# Design review: a minibinder against the anti-sigma 70 protein

The surface covered by the binder on the anti-sigma 70 protein from Caudoviricetes was mostly helical. Isoleucine, phenylalanine, methionine and alanine side chains formed a nonpolar patch, bordered by loops and a few charged residues. All structures and effects on binding were computed rather than measured.

Target sequence: MSSTESTELCRDIVATASILIKFEMCHIMDSQSSFVEFLNAAGFRTVRGKEFSKMSFRKMWERLSPSEIKDILSEFDSRNFDILSTMVER

Starting binder, 65 residues: MKIREKYRKKLKESGILSEEKIEEILDYAEKNAEGDENKAAEYILLYLAGGNPKRLIKFYKELEA

This is the structural model for those sequences.
């Protein structure tokens, strides 16, 4: 079951992806590995305080329902929705 | 580095960074990127975060304002 902390973390991650798109740095999101590496370098940690792995990143999103994911993504620029959806859906 | 001017412009557009801070960020990115333009862009954002990703979120909110 997702927590409020987990949902806020996911929101912050999507906001970070939006910055990457605005700065024309989409190459960082070419793979989950490169994006996870960037998140860890920026200081993101799981709700348990650990560095993200590809698996923990995927599991975090898998705990959210499709409607919760859609609600989070709807807070951000819809023109970037395809890129953001691909990143959070695997 | 030519991309330095590109990112100076983007950093100025936020309106929340002093010219001194912008130059500090660009100096960090240039030193660490060693000529790789993709790494330079990455280091700009990592410097903005400073180990605290909420700084990136705050920066994002100012860009969208």
């Amino acid at each position: 079951m997702s927590s409020t902390e987990s949902t806020e973390l996911c929101r912050d991650i999507v906001a970070t992806a939006s910055i990457l798109i605005k700065f024309e740095m989409c190459h960082i999101m070419d793979s989950q590995s490169s994006f996870v590496e960037f998140l860890n370098a920026a200081g993101f940690r799981t709700v348990r305080g650990k560095e993200f792995s590809k698996m923990s990143f995927r599991k975090m999103w898998e705990r959210l329902s499709p409607s919760e994911i859609k609600d989070i993504l709807s807070e951000f620029d819809s023109r970037n929705f395809d890129i953001l959806s691909t990143m959070v859906e695997r | 580095m030519k991309i330095r001017e590109k990112y100076r412009k983007k950093l100025k557009e936020s309106g929340i960074l002093s010219e001194e801070k912008i130059e500090e960020i660009l100096d960090y990115a240039e030193k660490n990127a060693e000529g790789d333009e993709n790494k330079a862009a990455e280091y700009i954002l990592l410097y903005l975060a400073g180990g605290n990703p909420k700084r990136l979120i705050k920066f994002y909110k100012e860009l969208e304002a």

Initially, binder helix 1 lay against target Phe23 and Glu24. Helix 3 crossed the patch from target Met25 and His27 past Phe38 to Ala42, and helix 4 followed the target helix from Asp12 to Phe23.

## The target surface near Ala42 and Asp12

Round 1 made A49V+E64A, and the predicted interaction with the target was greatly weakened. Binder Ala49 had rested on target Ala42, and binder Glu64 had formed a salt bridge with target Lys22. The variant could not be placed reliably on the target. A branched valine may have crowded a close fit, but the missing charge could also have mattered. The starting design remained the running best.

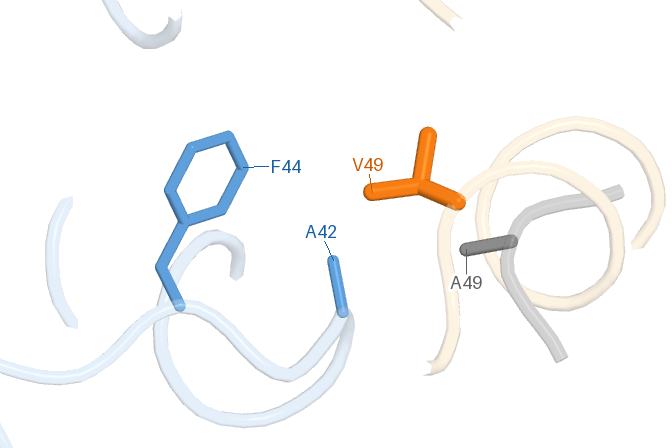
A49V is shown with target Ala42 and Phe44, with the old side chain gray, the new one orange and target residues blue. Here and below, any dashes link polar atoms that lie close in one sampled model; only those that persist from model to model count as bonds in the text.

When round 2 introduced I3K+I57V, predicted binding improved, and both edits were carried forward. Binder Ile3, in a loop, had made no consistent contact, whereas lysine grazed target Glu24, bringing a positive charge near the acid. In helix 4, the smaller Val57 lay against target Asp12 as isoleucine had. Either charge attraction or a neater fit could have explained the gain.

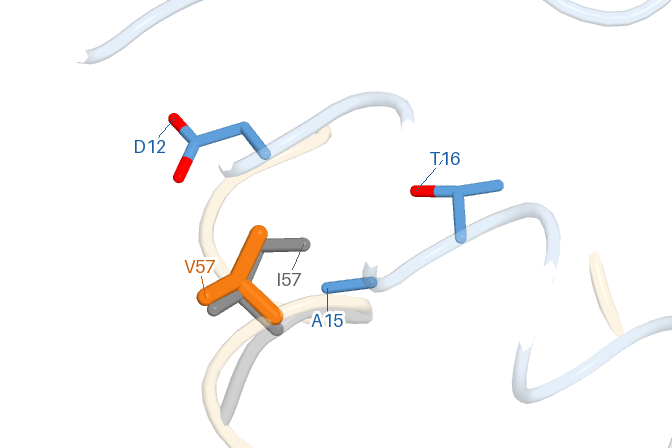
I57V is shown with target Asp12, Ala15 and Thr16.

## Around target Phe23 and behind the binding face

Round 3 evaluated K10L+Y43E+F59L, which gave a tighter predicted binder and became the running best. Binder Leu10 kept lysine's contact with target Phe23 but gave up its hydrogen bond to the backbone of target Lys22. Binder Leu59 reached target Ile19 as well as Phe23, and binder Leu56 settled against target Phe38. Binder position 43, in helix 3, had no steady contact before or after. The leucines plausibly fitted the nonpolar patch better, though no edit was tested alone.

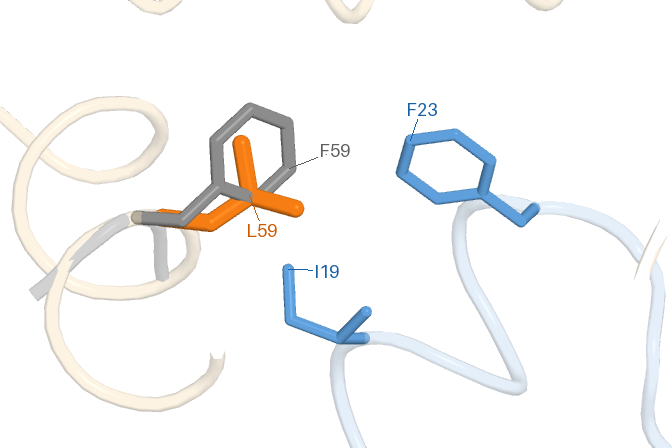
F59L is shown with target Ile19 and Phe23.

In the I16L+A33G variant of round 4, the modelled interaction was strengthened, and both edits were kept. Neither binder position, 16 in a loop or 33 in helix 2, had a steady target contact in either design. Elsewhere, binder Leu10 gained contact with target Lys22. A small adjustment of the binder's fold was possible, but the contacts did not directly explain the gain.

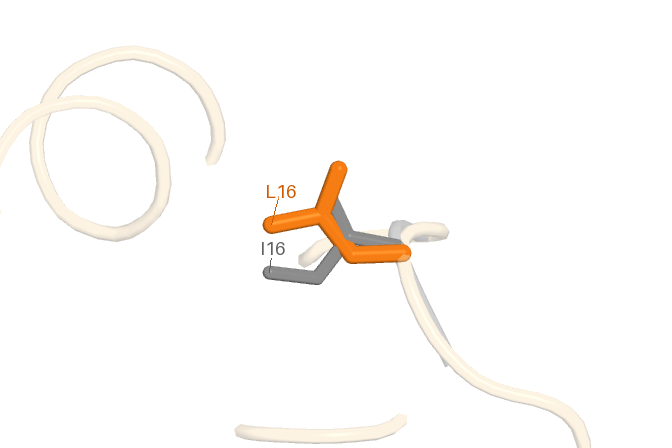
I16L is shown with no target residue close enough to be drawn.

When K3L+Y7F+L63M entered the running best in round 5, predicted binding declined sharply, and the edits were dropped. Binder Lys3 had by then formed a salt bridge with target Glu24, which leucine only brushed. Without its hydroxyl, binder residue 7 kept target Phe23 but lost Met25. In helix 4, Met63 added target Phe23 to the existing Lys22 contact, while binder Leu10 lost Lys22. The broken salt bridge was one plausible cost among several.

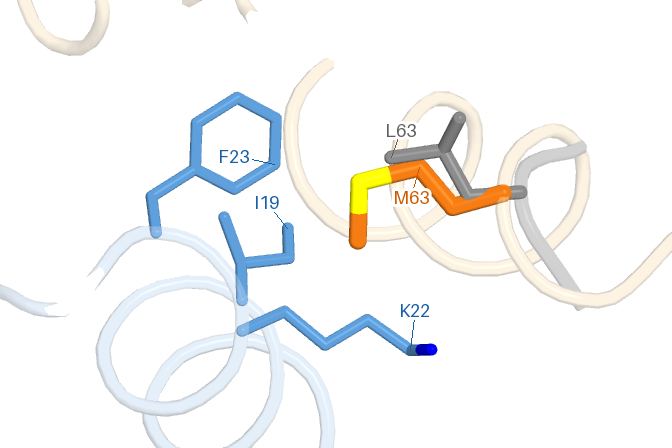
L63M is shown with target Ile19, Lys22 and Phe23.

Round 6 evaluated A41V+E42K in helix 3, and the result was predicted to bind about as tightly as the running best, which stayed unchanged. Binder Val41 touched target Phe23 in addition to Met25, while binder Lys42 kept target Phe38 but lost Ile28. Binder Tyr7 and Leu45 lost target Met25, and binder Leu10 lost Lys22. Gains and losses may have cancelled. The tolerated charge reversal suggested that binder position 42 packed mainly through the carbon stem common to glutamate and lysine.

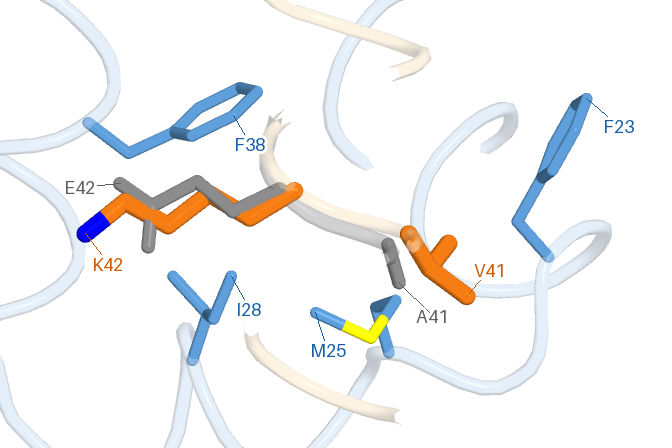
A41V+E42K is shown with target Phe23, Met25, Ile28 and Phe38.

In round 7's L56I+L59Y variant, the computed interaction was much weaker, and neither helix 4 edit was kept. Binder residue 56 moved from target Phe38 to Thr16 and Ile19, while Tyr59 retained leucine's partners, target Ile19 and Phe23. Binder Leu45 gained target Leu20, and binder Tyr7 lost Met25. Isoleucine branches closer to the backbone and tyrosine adds bulk and a polar tip, so either could have disturbed the central packing.

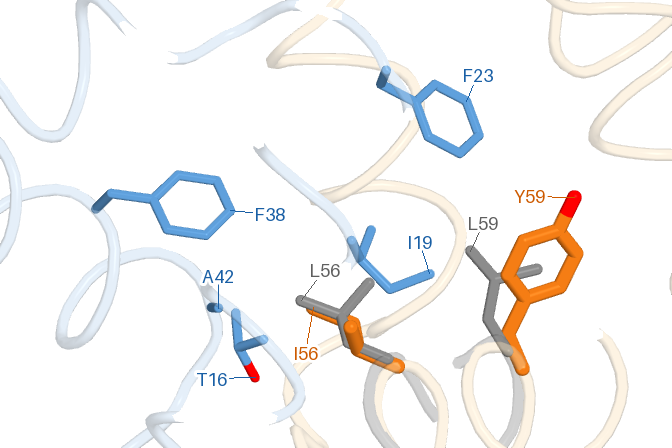
L56I+L59Y is shown with target Thr16, Ile19, Phe23, Phe38 and Ala42.

With K6N+A41F introduced in round 8, predicted binding declined, and the running best stood. In helix 1, Asn6 replaced lysine's salt bridge to target Glu24 with hydrogen bonds to Glu24 and the Lys22 backbone. Binder Lys3 also lost its bridge. Binder Phe41 stayed on target Met25, but binder Tyr7 lost that residue while gaining a hydrogen bond to the target Phe23 backbone, and binder Leu45 lost target Ile19. The new hydrogen bonds apparently did not repay the lost charge pairing and packing.

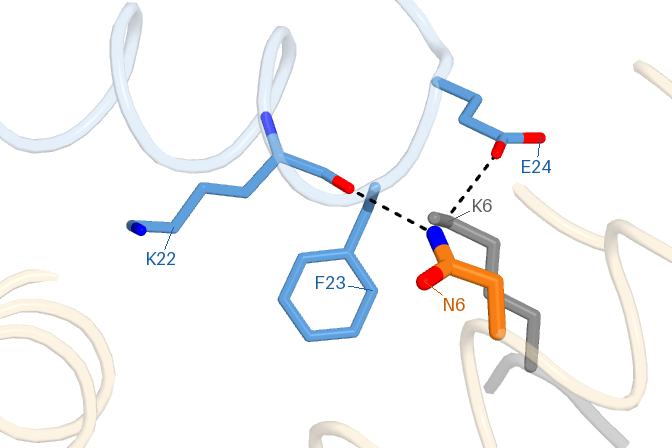
K6N is shown with target Lys22, Phe23 and Glu24.

## Target Phe38 and the neighbouring loop

Round 9 tested P53S+L56A, which yielded a far looser predicted binder and was set aside. In helix 4, Pro53 had lain against target Gly43 and Phe44, and Leu56 against target Phe38. No dependable bound arrangement emerged for the variant. Both edits removed nonpolar surface, and serine also lacked proline's backbone rigidity, so this end of the helix may have lost its seat.

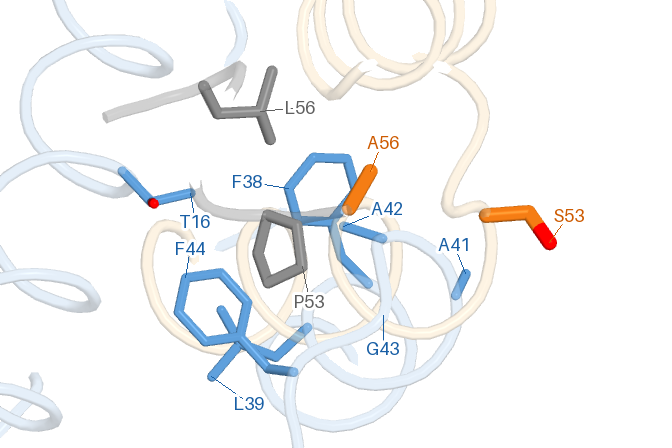
P53S+L56A is laid onto the earlier design's pose, with target Thr16, Phe38, Ala42, Gly43 and Phe44 among the residues drawn.

In the K3G+A41G+L56M variant of round 10, the predicted interaction was greatly weakened, and the edits were discarded. Binder Gly3 lost the salt bridge and packing with target Glu24, and binder Gly41 only skimmed target Met25, where alanine had packed. Binder Met56 met target Ile19 instead of Phe38. That departure from Phe38 echoed round 7, although the glycines, which removed side chains and added flexibility, could equally have been responsible.

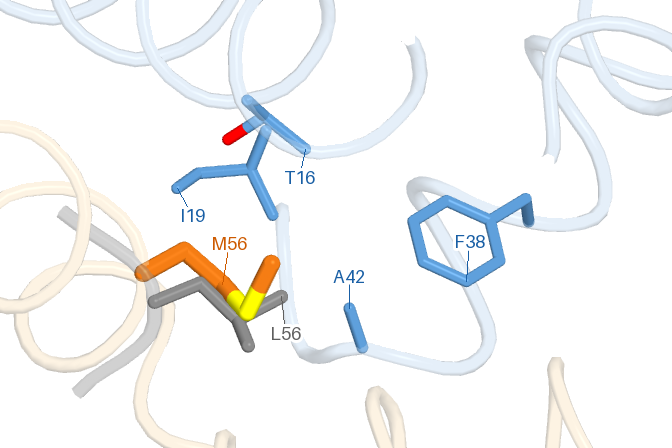
L56M is shown with target Thr16, Ile19, Phe38 and Ala42.

When round 11 introduced P53Y+L56H, modelled binding fell steeply, and the running best was retained. The variant's placement was too uncertain to assign contacts. Tyrosine may have been too large for proline's place against target Gly43 and Phe44, and histidine too polar for leucine's place on target Phe38.

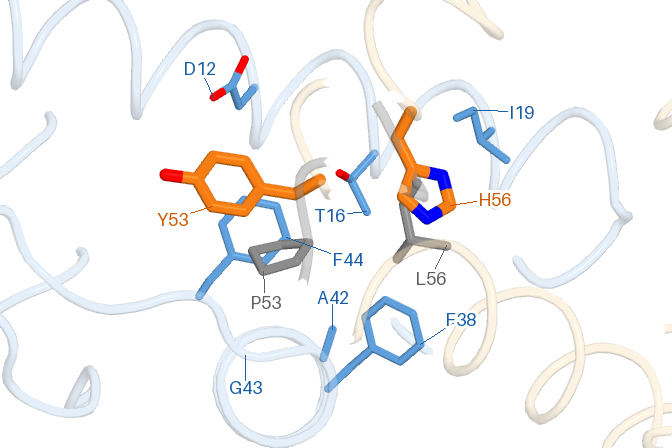
P53Y+L56H is shown with target Asp12, Thr16, Ile19, Phe38, Ala42, Gly43 and Phe44.

Round 12 evaluated E42D+L45E+V57P, which was expected to bind far more loosely and was not adopted. Binder Leu45 had sat among target Ile19, Phe23, Met25 and Phe38. Binder Glu42 had touched target Ile28 and Phe38, and binder Val57 had touched target Asp12 and Ala15. No reliable complex was obtained. Burying a charge at position 45 was probably costly, but aspartate also shortened the reach of residue 42, and proline could have distorted helix 4.

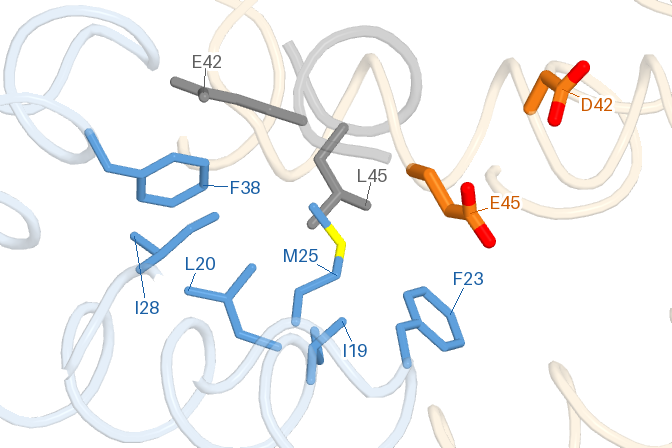
E42D+L45E is shown with target Ile19, Leu20, Phe23, Met25, Ile28 and Phe38.

## The target's Asp12 helix and the edges of the patch

In round 13's K54L+L63I variant, the predicted interaction was weakened, and both helix 4 edits were left behind. Binder Leu54 scarcely reached target Asp12, with which lysine had formed a salt bridge. Binder Ile63 exchanged leucine's packing on target Lys22 for glancing contacts with Ile19, Lys22 and Phe23. Binder Pro53 gained target Ala42, which seemingly did not make up for those losses.

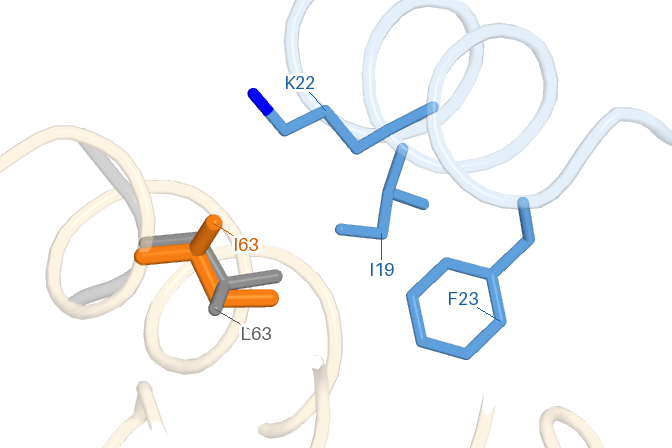
L63I is shown with target Ile19, Lys22 and Phe23.

Once A41L+E42M+V57Y was introduced in round 14, computed binding declined steeply, so nothing was carried forward. Binder Ala41 had faced target Met25, Glu42 had faced target Ile28 and Phe38, and Val57 had faced target Asp12 and Ala15. The variant had no trustworthy position on the target. Leucine and tyrosine both added considerable bulk, making crowding a reasonable but unconfirmed explanation.

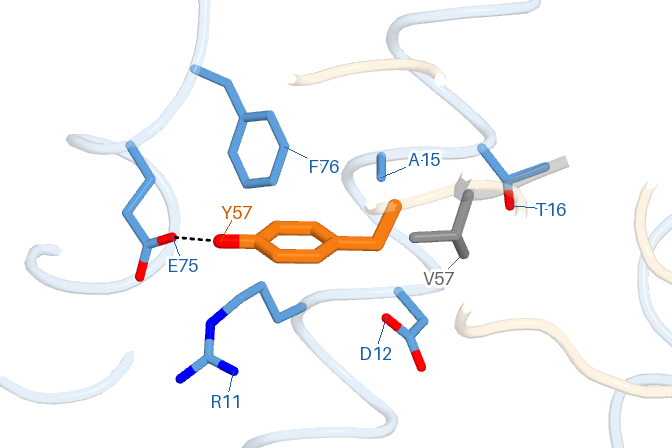
V57Y is shown with target Arg11, Asp12, Ala15, Thr16, Glu75 and Phe76.

Round 15 assessed L10S+V57N, and the result, a much looser binder by prediction, did not replace the running best. Binder Leu10 had covered target Lys22 and Phe23, and binder Val57 had covered target Asp12 and Ala15. The new contacts could not be established with confidence. Serine and asparagine interact well with water and probably made poor substitutes for nonpolar packing at these separate edges.

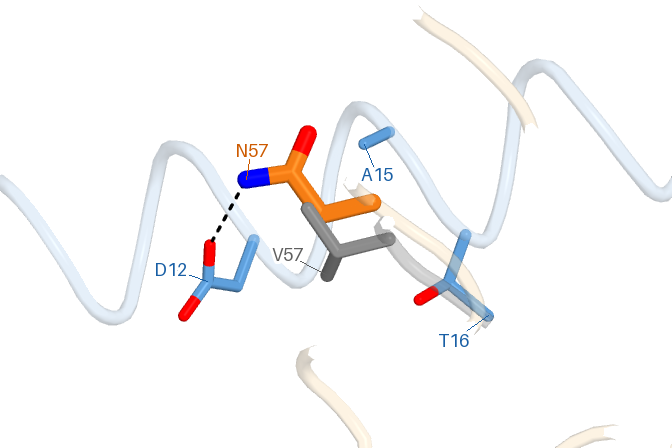
V57N is shown with target Asp12, Ala15 and Thr16.

In the L10F+N38S+L46N variant of round 16, the modelled interaction was greatly weakened, and the edits were rejected. In helix 3, Asn38 had touched target His27, and Leu46 had lain across target Phe38, Ala41 and Ala42. No convincing bound arrangement remained. A polar amide at binder position 46 probably suited that nonpolar surface poorly, although the shorter Ser38, or the bulkier Phe10 beside target Lys22 and Phe23, may have contributed.

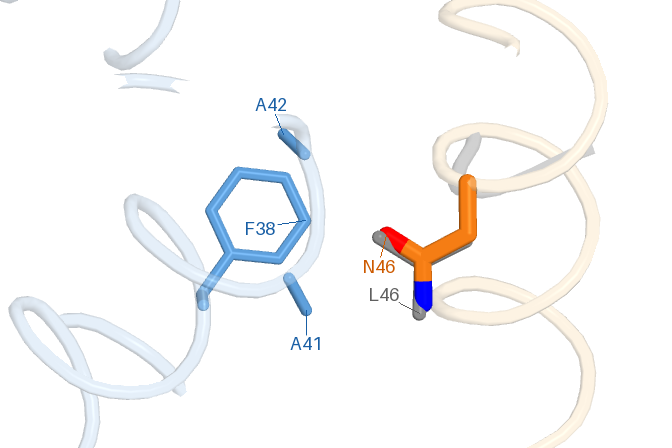
L46N is shown with target Phe38, Ala41 and Ala42.

## The whole interface

The best design overall came from round 4 and carried I3K+K10L+I16L+A33G+Y43E+I57V+F59L. It was predicted to bind far better than the start, and its interface was modelled with confidence.

Final binder: MKKREKYRKLLKESGLLSEEKIEEILDYAEKNGEGDENKAAEEILLYLAGGNPKRLVKLYKELEA

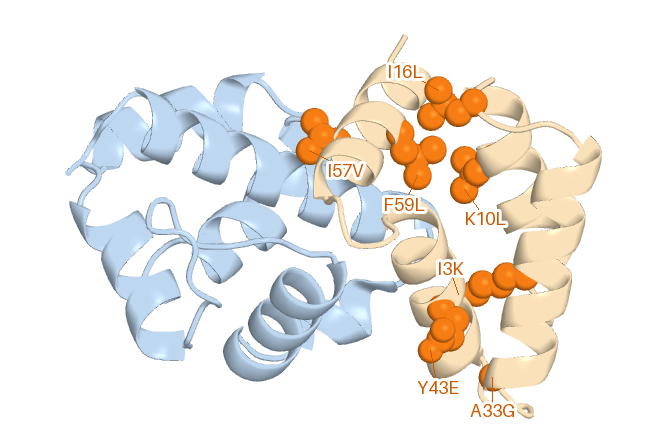
The final complex is shown with the target pale blue, the binder pale orange and side chains that differ from the start as orange spheres.

The predictions favored a nonpolar centre, with binder leucines at 10, 45, 46, 56 and 59 covering target Ile19, Phe23, Met25 and Phe38. Binder Tyr7, Leu11, Tyr60 and Leu63 extended that packing, and compact Ala49, Pro53 and Val57 filled the closer approaches. At the rim, the favored design paired binder Lys3 and Lys6 with target Glu24, and binder Lys54 with target Asp12. Binder positions 41 and 42 accepted either alanine with glutamate or valine with lysine.

Because edits always came in groups, preferences at single positions remained inferences. With that limit, the predictions favored keeping binder Leu56 on target Phe38, since every variant that replaced it fared far worse. They also favored retaining the rim lysines and, on the binder, avoiding polar side chains at 45 and 46, large ones at 41, 53 and 57, and proline or asparagine at 57.